Interviewer: The target is the YjbR protein from Pseudonocardiaceae: MNEITNGLQALVARDFQFAHPRDADGGLVAVVGIRVHRGVFDIVQLFSEHEADAARIPGDEPDVLFPSKVLWRTTGPAHEVIAELLALSEPAPDLGAQPTGCWLPTHAGRSTWLAATA

The starting minibinder is: SAEEVAEALFEALYSPEERERLERAYRRAARRYGVSRYSIDELVSLVHKNGRRLPPEEAEERIERHARRLAQ

Structure prediction before any mutation:
């Protein structure tokens, strides 16, 4: 078991959901984890064990992969990025509209719906 | 690579014995329907839902359906 496997187990335990976006040739671009909760999206993009991005973005952003507003962001090796993401405090309650999920592109113009879990 | 991350997710969700069972099911389905390439990351995308492991029978059904679709 390596550090990234342990990080992925922790993301699963925190109710992250996963998608596997692919390029036009069918090659896997990243493993993307997202948690939709309390008016924010917490997202991690794992391009390799050495290259990952994570962000917390407002729940009203229309595109979770290319947001215009970012509340928090980090980059680095996958295990460090996962650990920093999991260490984030819960956001303050928001009485406005909360997203029920988000669309994440997967391949060839298709998308998957990742529903809010809590 | 992203494929190595997908393999780590497989390891996060399934024991070695369960992974071998699912890999065998994938290889059997690929042979049955003439699918020429094995892809661990594609297998992983089939065998979980929302980051949750599936009952083995359901995972194997998804594998079989996928191989049939690729053969069409």
């Amino acid at each position: 078991m390596n550090e990234i496997t342990n990080g992925l187990q922790a993301l699963v335990a925190r109710d992250f959901q996963f998608a596997h976006p692919r390029d036009a040739d069918g090659g896997l671009v990243a493993v993307v984890g997202i948690r939709v909760h309390r008016g924010v999206f917490d997202i991690v993009q794992l391009f390799s064990e050495h290259e990952a991005d994570a962000a917390r973005i407002p729940g009203d952003e229309p595109d979770v992969l290319f947001p215009s507003k970012v509340l928090w962001r980090t980059t680095g090796p996958a295990h460090e990025v996962i650990a920093e993401l999991l260490a984030l405090s819960e956001p303050a309650p928001d009485l406005g509209a909360q997203p029920t999920g988000c669309w994440l592109p997967t391949h060839a113009g298709r998308s998957t719906w990742l529903a809010a879990t809590a | 690579s992203a494929e190595e991350v997908a393999e780590a997710l497989f390891e996060a969700l399934y024991s070695p014995e369960e992974r071998e069972r699912l890999e065998r099911a994938y290889r059997r389905a690929a042979r049955r329907y003439g699918v020429s390439r094995y892809s661990i990351d594609e297998l992983v995308s089939l065998v979980h839902k929302n980051g949750r492991r599936l009952p083995p029978e359901e995972a194997e059904e998804r594998i079989e359906r996928h191989a049939r679709r690729l053969a069409q």

Designer: All structures and binding outcomes here are computed, not measured.

Interviewer: If we put D41A into the binder, does it hold onto the target any differently?

Designer: Yes, its predicted hold weakens. Asp41, in the binder's third helix, forms a salt bridge with target Arg22 and rests against target Leu28. Alanine has no charge and hardly reaches either, which probably explains the loss. We keep Asp41.

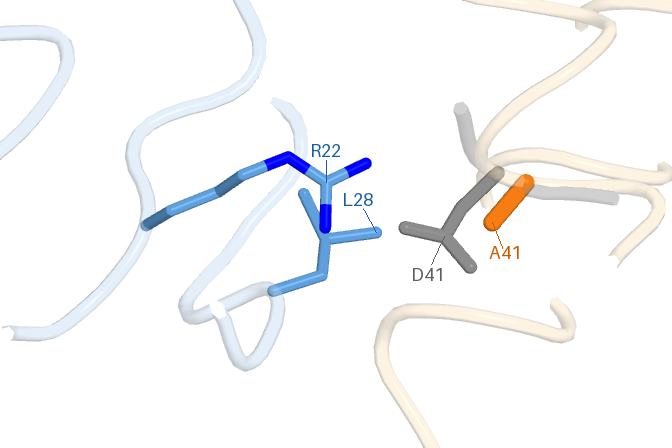
D41A beside target Arg22 and Leu28, with the old side chain gray, the new one orange and target residues blue. Only one of the repeated predictions is pictured each time, with dashes for its possible hydrogen bonds; the discussion ignores those that don't recur across predictions.

Interviewer: With N50M, does the binder become less sticky toward the target?

Designer: Yes, it is predicted to be less sticky. The binder's loop residue Asn50 lies against target Gln17, which methionine only grazes. A compact polar side chain may suit that polar neighbor better, so Asn50 stays.

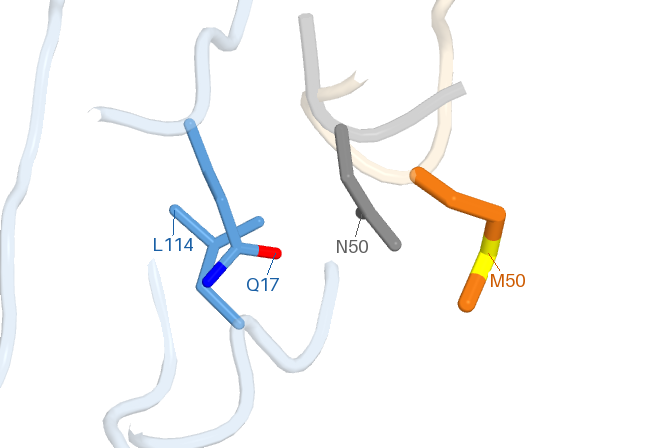
N50M with target Gln17 and Leu114.

Interviewer: Is it correct to say that V5Y/E11T/R52H outperforms the starting design?

Designer: No, it is predicted to underperform badly. In the starting binder, Val5 nestles among target Ile4, Val31, Leu46 and Ser48, Glu11 hydrogen-bonds to target Thr5, and Arg52 pairs with target Asp15. The variant cannot be placed reliably, so its contacts are unknown. Tyrosine may overfill the pocket, but any of the three could be responsible.

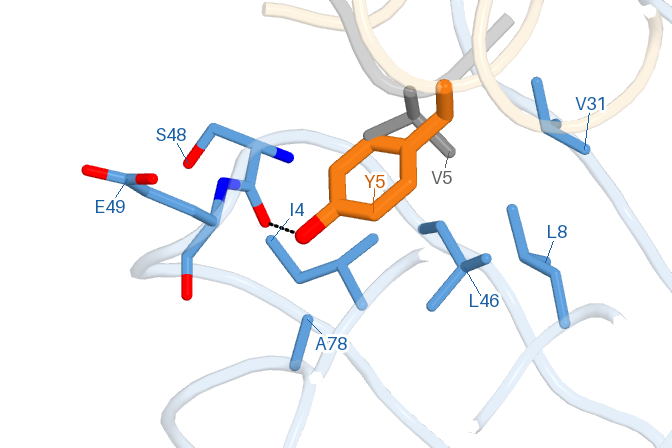
V5Y among target Ile4, Val31, Leu46 and Ser48.

Interviewer: Should I worry about what E4R/H48L does to binding?

Designer: No, it is expected to enhance it, and this becomes the working design. In the binder's first helix, Arg4 lies against target Glu49, where glutamate put like charges together. In the binder's loop, Leu48 trades a hydrogen bond to target His20 for packing against that ring and target Phe18.

Binder Gly51 also gains a backbone hydrogen bond with target Phe18, and binder Ser45 a hydrogen bond to target Arg22, though some packing is lost elsewhere. Charge relief and nonpolar contact may both help; this step cannot separate them.

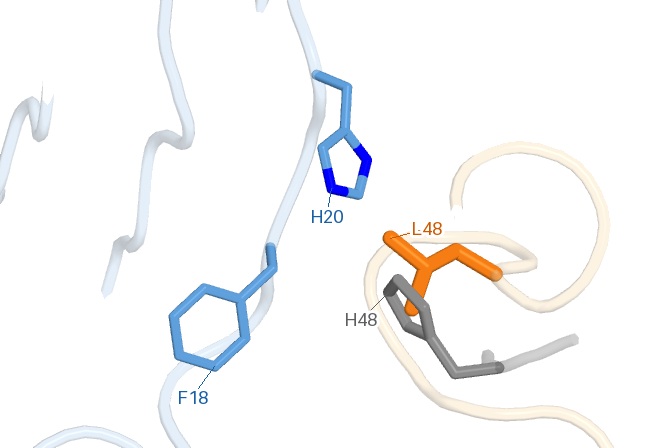
H48L beside target Phe18 and His20.

Interviewer: Any binding benefit from V5I/P16E/A67F?

Designer: Yes, a predicted benefit, and all three carry forward. Binder Ile5 keeps valine's contacts with target Val31, Leu46 and Ser48 and adds Ile4 and Glu49. Positions 16 and 67, in the binder's second and fourth helices, have no lasting contact with the target before or after. The added packing is not enough to tell which change matters.

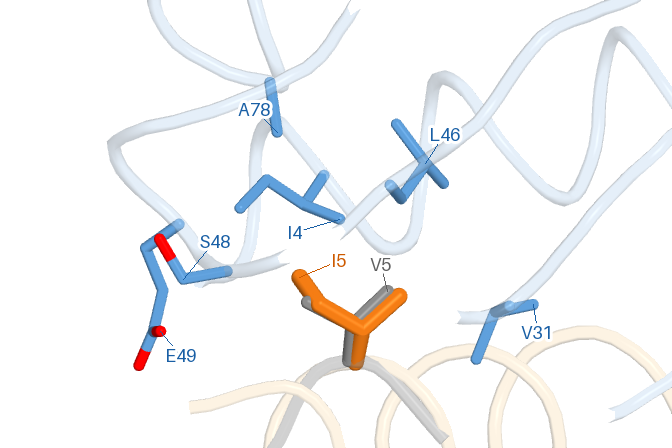
V5I among target Ile4, Val31, Leu46, Ser48 and Glu49.

Interviewer: Does A8K/A12Q improve binding, or is it a liability?

Designer: It is a predicted liability. Binder position 8 shifts from target Met1 to Ile4, while binder Gln12 still meets target Leu8 and Gln9. Binder Ile5 loses target Ile4, and binder Glu11 loses its hydrogen bond to target Thr5. The longer side chains may disturb how the first helix sits, so both alanines stay.

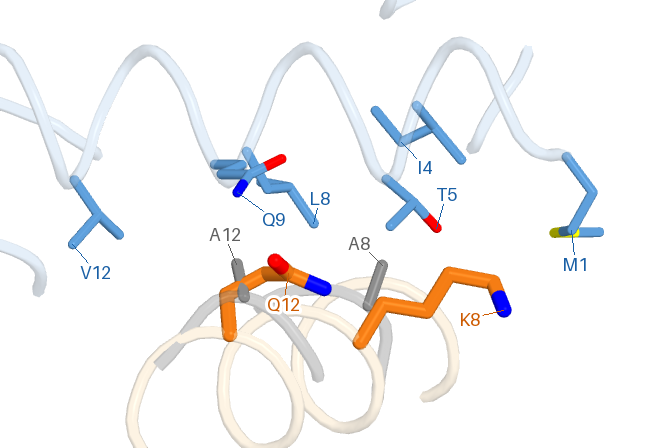
A8K/A12Q with target Met1, Ile4, Thr5, Leu8 and Gln9.

Interviewer: If we swap in I5V/D41E, does the binder hold on any differently?

Designer: Yes, its modelled grip loosens. Binder Val5 gives up target Ile4 and Glu49. Binder Glu41 still touches target Leu28 but loses both the salt bridge and a backbone hydrogen bond to target Arg22. Glutamate keeps the charge, so its extra length may spoil the geometry, though the two changes are not separated here.

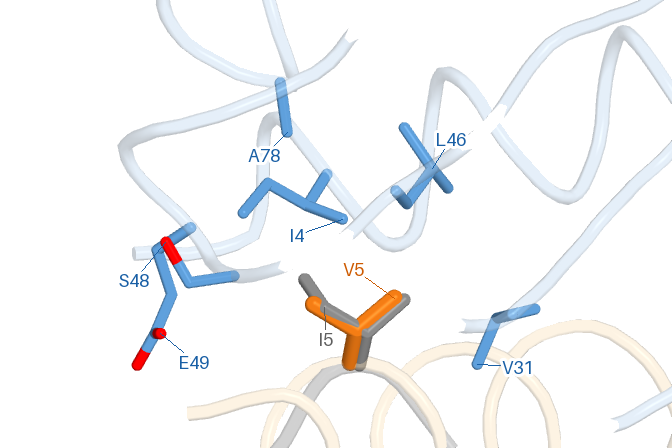
I5V with target Ile4, Val31, Leu46, Ser48 and Glu49.

Interviewer: With D41E/L48Y/R52L, does the binder become less sticky?

Designer: Yes, far less sticky in the prediction. Binder Glu41 again misses target Arg22. Binder Leu52 cannot replace arginine's salt bridge to target Asp15 and only brushes target Gln17. Binder Tyr48 meets target Phe18 as leucine does. Losing both charge pairs is a plausible cause, although tyrosine's share is unknown.

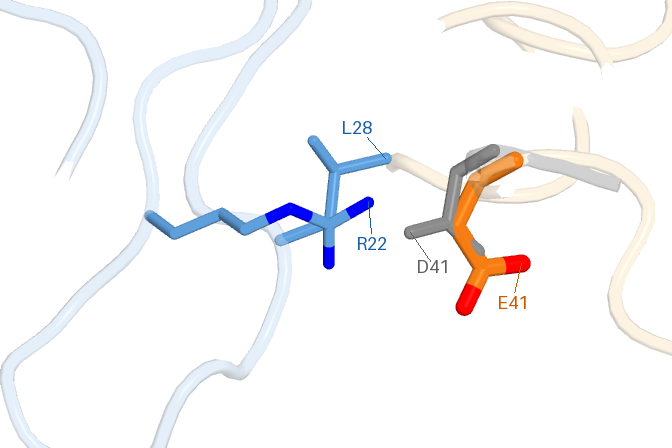
D41E beside target Arg22 and Leu28.

Interviewer: Is it correct that L9A outperforms the working design?

Designer: No, its computed binding is much worse. Leu9, in the binder's first helix, presses against target Phe18, while alanine merely skims target Leu8. This change comes alone, so the leucine matters, most likely because it fills a hydrophobic space that a methyl group leaves empty.

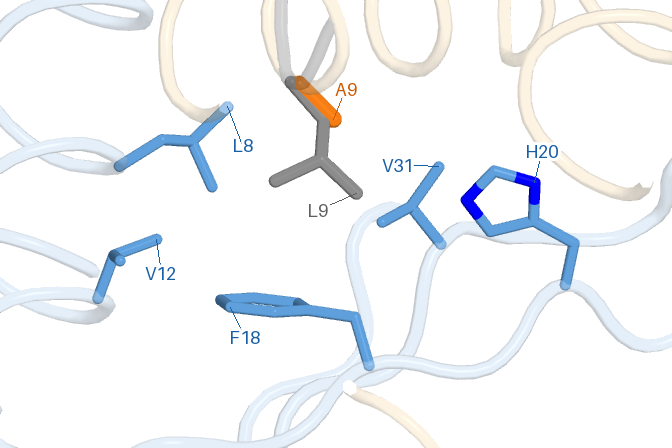
L9A with target Leu8, Val12, Phe18, His20 and Val31.

Interviewer: Should I worry about what I5R does to binding?

Designer: Yes, binding is predicted to worsen sharply. Binder Ile5 occupies a largely nonpolar pocket lined by target Ile4, Val31 and Leu46. With arginine, no trustworthy bound arrangement emerges. Burying a long, charged side chain there is probably too costly, even with target Glu49 nearby.

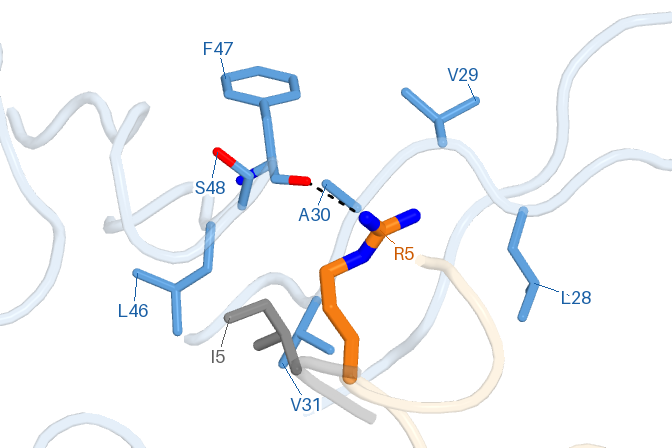
I5R with target Leu28, Val31, Leu46, Phe47 and Ser48.

Interviewer: Any binding benefit from I5V alone?

Designer: No predicted benefit and no harm, so Ile5 stays. Valine loses target Ile4 and Glu49 but keeps Val31, Leu46 and Ser48, which seems sufficient. That points to D41E as the trouble in I5V/D41E. It also cautions against crediting isoleucine for the gain from V5I/P16E/A67F, which the contacts leave unexplained.

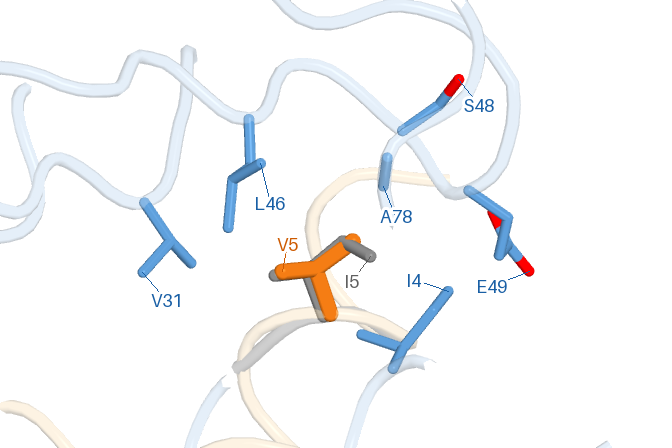
I5V among target Ile4, Val31, Leu46, Ser48 and Glu49.

Interviewer: Does I5L/V44I improve binding, or is it a liability?

Designer: As modelled, it is a liability. Binder Leu5 picks up target Phe47 but loses Val31 and Glu49. In the binder's third helix, Ile44 scarcely reaches target His20, where valine sits snugly. Binder Ala2 also loses its backbone hydrogen bond to target Phe47, and binder Arg4 its salt bridge to target Glu49. Both changes stay hydrophobic, so shape seems to matter at one position or both.

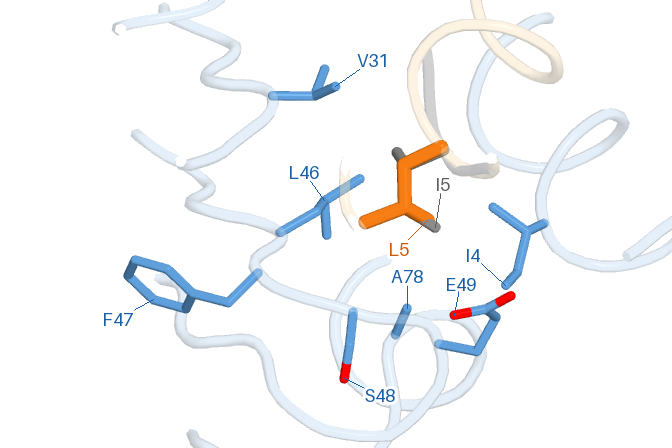
I5L among target Ile4, Val31, Leu46, Phe47 and Ser48.

Interviewer: If we swap in E3I/A12D, does the hold change?

Designer: Yes, it is predicted to weaken greatly. Binder position 3 hardly meets target Leu28 either way. Binder Ala12 fits against Leu8 and Gln9 on a target helix, whereas aspartate finds no stable contact, and binder Ser1 and Arg4 lose their links to target Glu49. A charge beside that leucine is the likelier culprit, but it is not isolated.

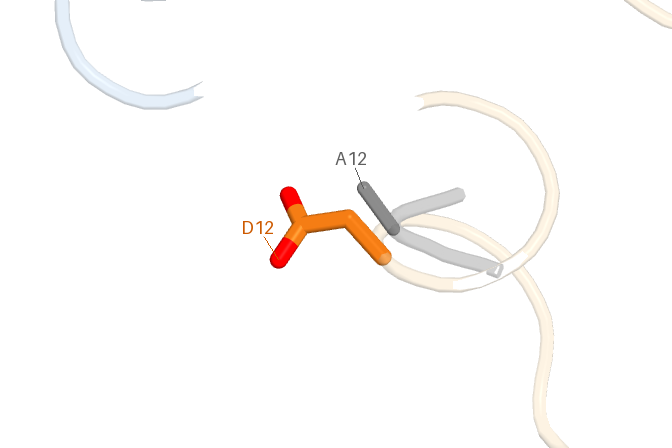
A12D, with the old binder laid onto the new pose and no target residue close enough to draw.

Interviewer: With A6S, does the binder become less sticky?

Designer: No, it is predicted to become stickier, and Ser6 joins the working design. In the binder's first helix, Ala6 only brushes target His20, Leu28 and Val31. Serine's hydroxyl hydrogen-bonds to that histidine, apparently supplying a polar partner with little added bulk. Elsewhere, binder Asn50 gains a backbone hydrogen bond to target Gln17, while binder Ala8 loses target Met1.

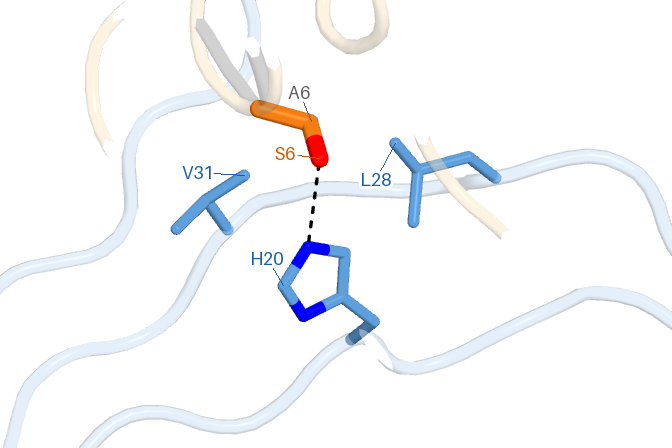
A6S beside target His20, Leu28 and Val31.

Interviewer: Is it correct that A2W/R4H/R52Q outperforms the working design?

Designer: No, its predicted binding falls far short. Binder Trp2 spreads over target Leu28, Val29, Ala30 and Phe47 but loses alanine's backbone hydrogen bond to Phe47. Binder His4 offers target Glu49 a hydrogen bond in place of a salt bridge, and binder Gln52 keeps target Gln17 but loses Asp15. The bond from binder Ser6 to target His20 goes too. The wider packing apparently cannot repay these polar losses, though no single change can be blamed.

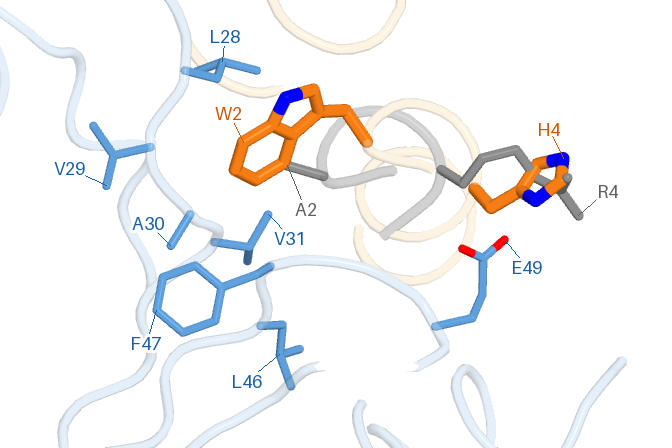
A2W/R4H with target Leu28, Val29, Ala30, Phe47 and Glu49.

Interviewer: Should I worry about what S6T does to binding?

Designer: Yes, binding is expected to worsen. Binder Thr6 touches target His20 without serine's hydrogen bond, and binder Asp41 and Ser45 lose hydrogen bonds to target Arg22. The extra methyl group may turn the hydroxyl away and nudge the binder's third helix. We keep serine.

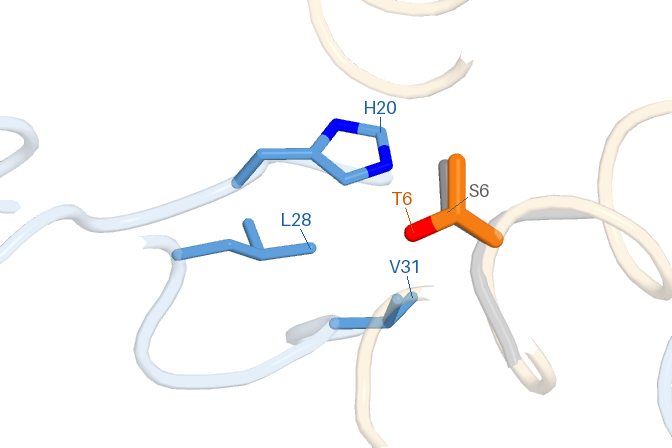
S6T beside target His20, Leu28 and Val31.

Interviewer: Any binding benefit from R4E/S6A?

Designer: None; it is a predicted liability. Binder Glu4 puts a negative charge back beside target Glu49, ending the salt bridge and the contact with target Met1. Binder Ala6 cannot hydrogen-bond to target His20 through its side chain. Serine's earlier gain suggests that removing it costs something, and repulsion may add to that.

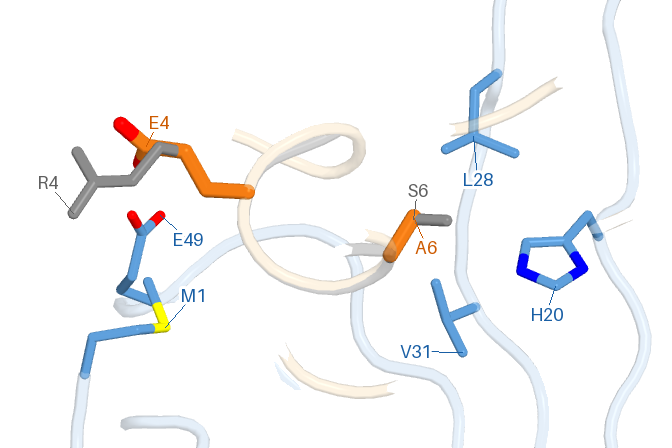
R4E/S6A with target Met1, His20 and Glu49.

Interviewer: Does I5V/V44Y improve binding, or is it a liability?

Designer: It is computed to be a liability. Binder Val5 again loses target Ile4 and Glu49, and binder Tyr44 keeps little of valine's contact with target His20. Binder Asp41 also slips off target Leu28, and binder Asn50 loses its bond to target Gln17. Since I5V alone is about neutral in an earlier design, the bulky tyrosine is the likelier cause.

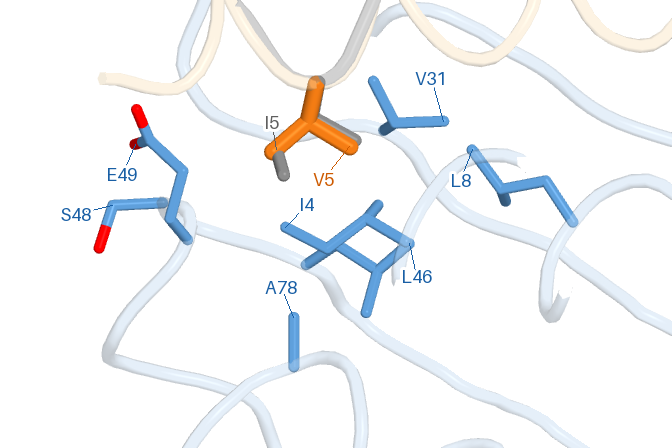
I5V among target Ile4, Leu8, Val31, Leu46 and Ser48.

Interviewer: Which design comes out best overall?

Designer: The one carrying E4R/V5I/A6S/P16E/H48L/A67F. It is predicted to bind far better than the start, with a confidently modelled interface.

Its sequence is: SAERISEALFEALYSEEERERLERAYRRAARRYGVSRYSIDELVSLVLKNGRRLPPEEAEERIERHFRRLAQ

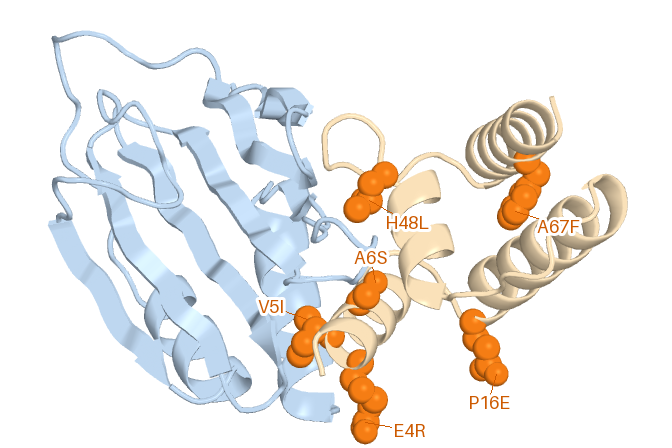
The whole final complex, with the target pale blue, the binder pale orange and side chains that differ from the start as orange spheres.

Interviewer: So what does this target want from a binder?

Designer: The predictions favor a closely fitted first helix. Binder position 5 suits isoleucine or valine against target Val31 and Leu46, and position 9 needs leucine's bulk against target Phe18. Serine at binder position 6 reaches target His20 and fares better than alanine or threonine. Alanine at binder positions 2, 8 and 12 looks preferable, though that evidence comes from combined changes.

Around this core, they favor complementary charges: binder Asp41 with target Arg22 and, less directly established, binder Arg4 with target Glu49 and binder Arg52 with target Asp15. The favored design also sets binder Val44 against target His20, while its loop meets target Gln17 through Asn50 and target Phe18 through Leu48 and the Gly51 backbone.

On the binder, the predictions argue against arginine at 5, trimming Leu9, methionine at 50, and shortening or lengthening Asp41. More tentatively, they disfavor acids at 4 or 12 and large aromatic rings at 2, 5 or 44. Even a similar side chain can lose a hydrogen bond or salt bridge here, so length and branching deserve as much care as charge.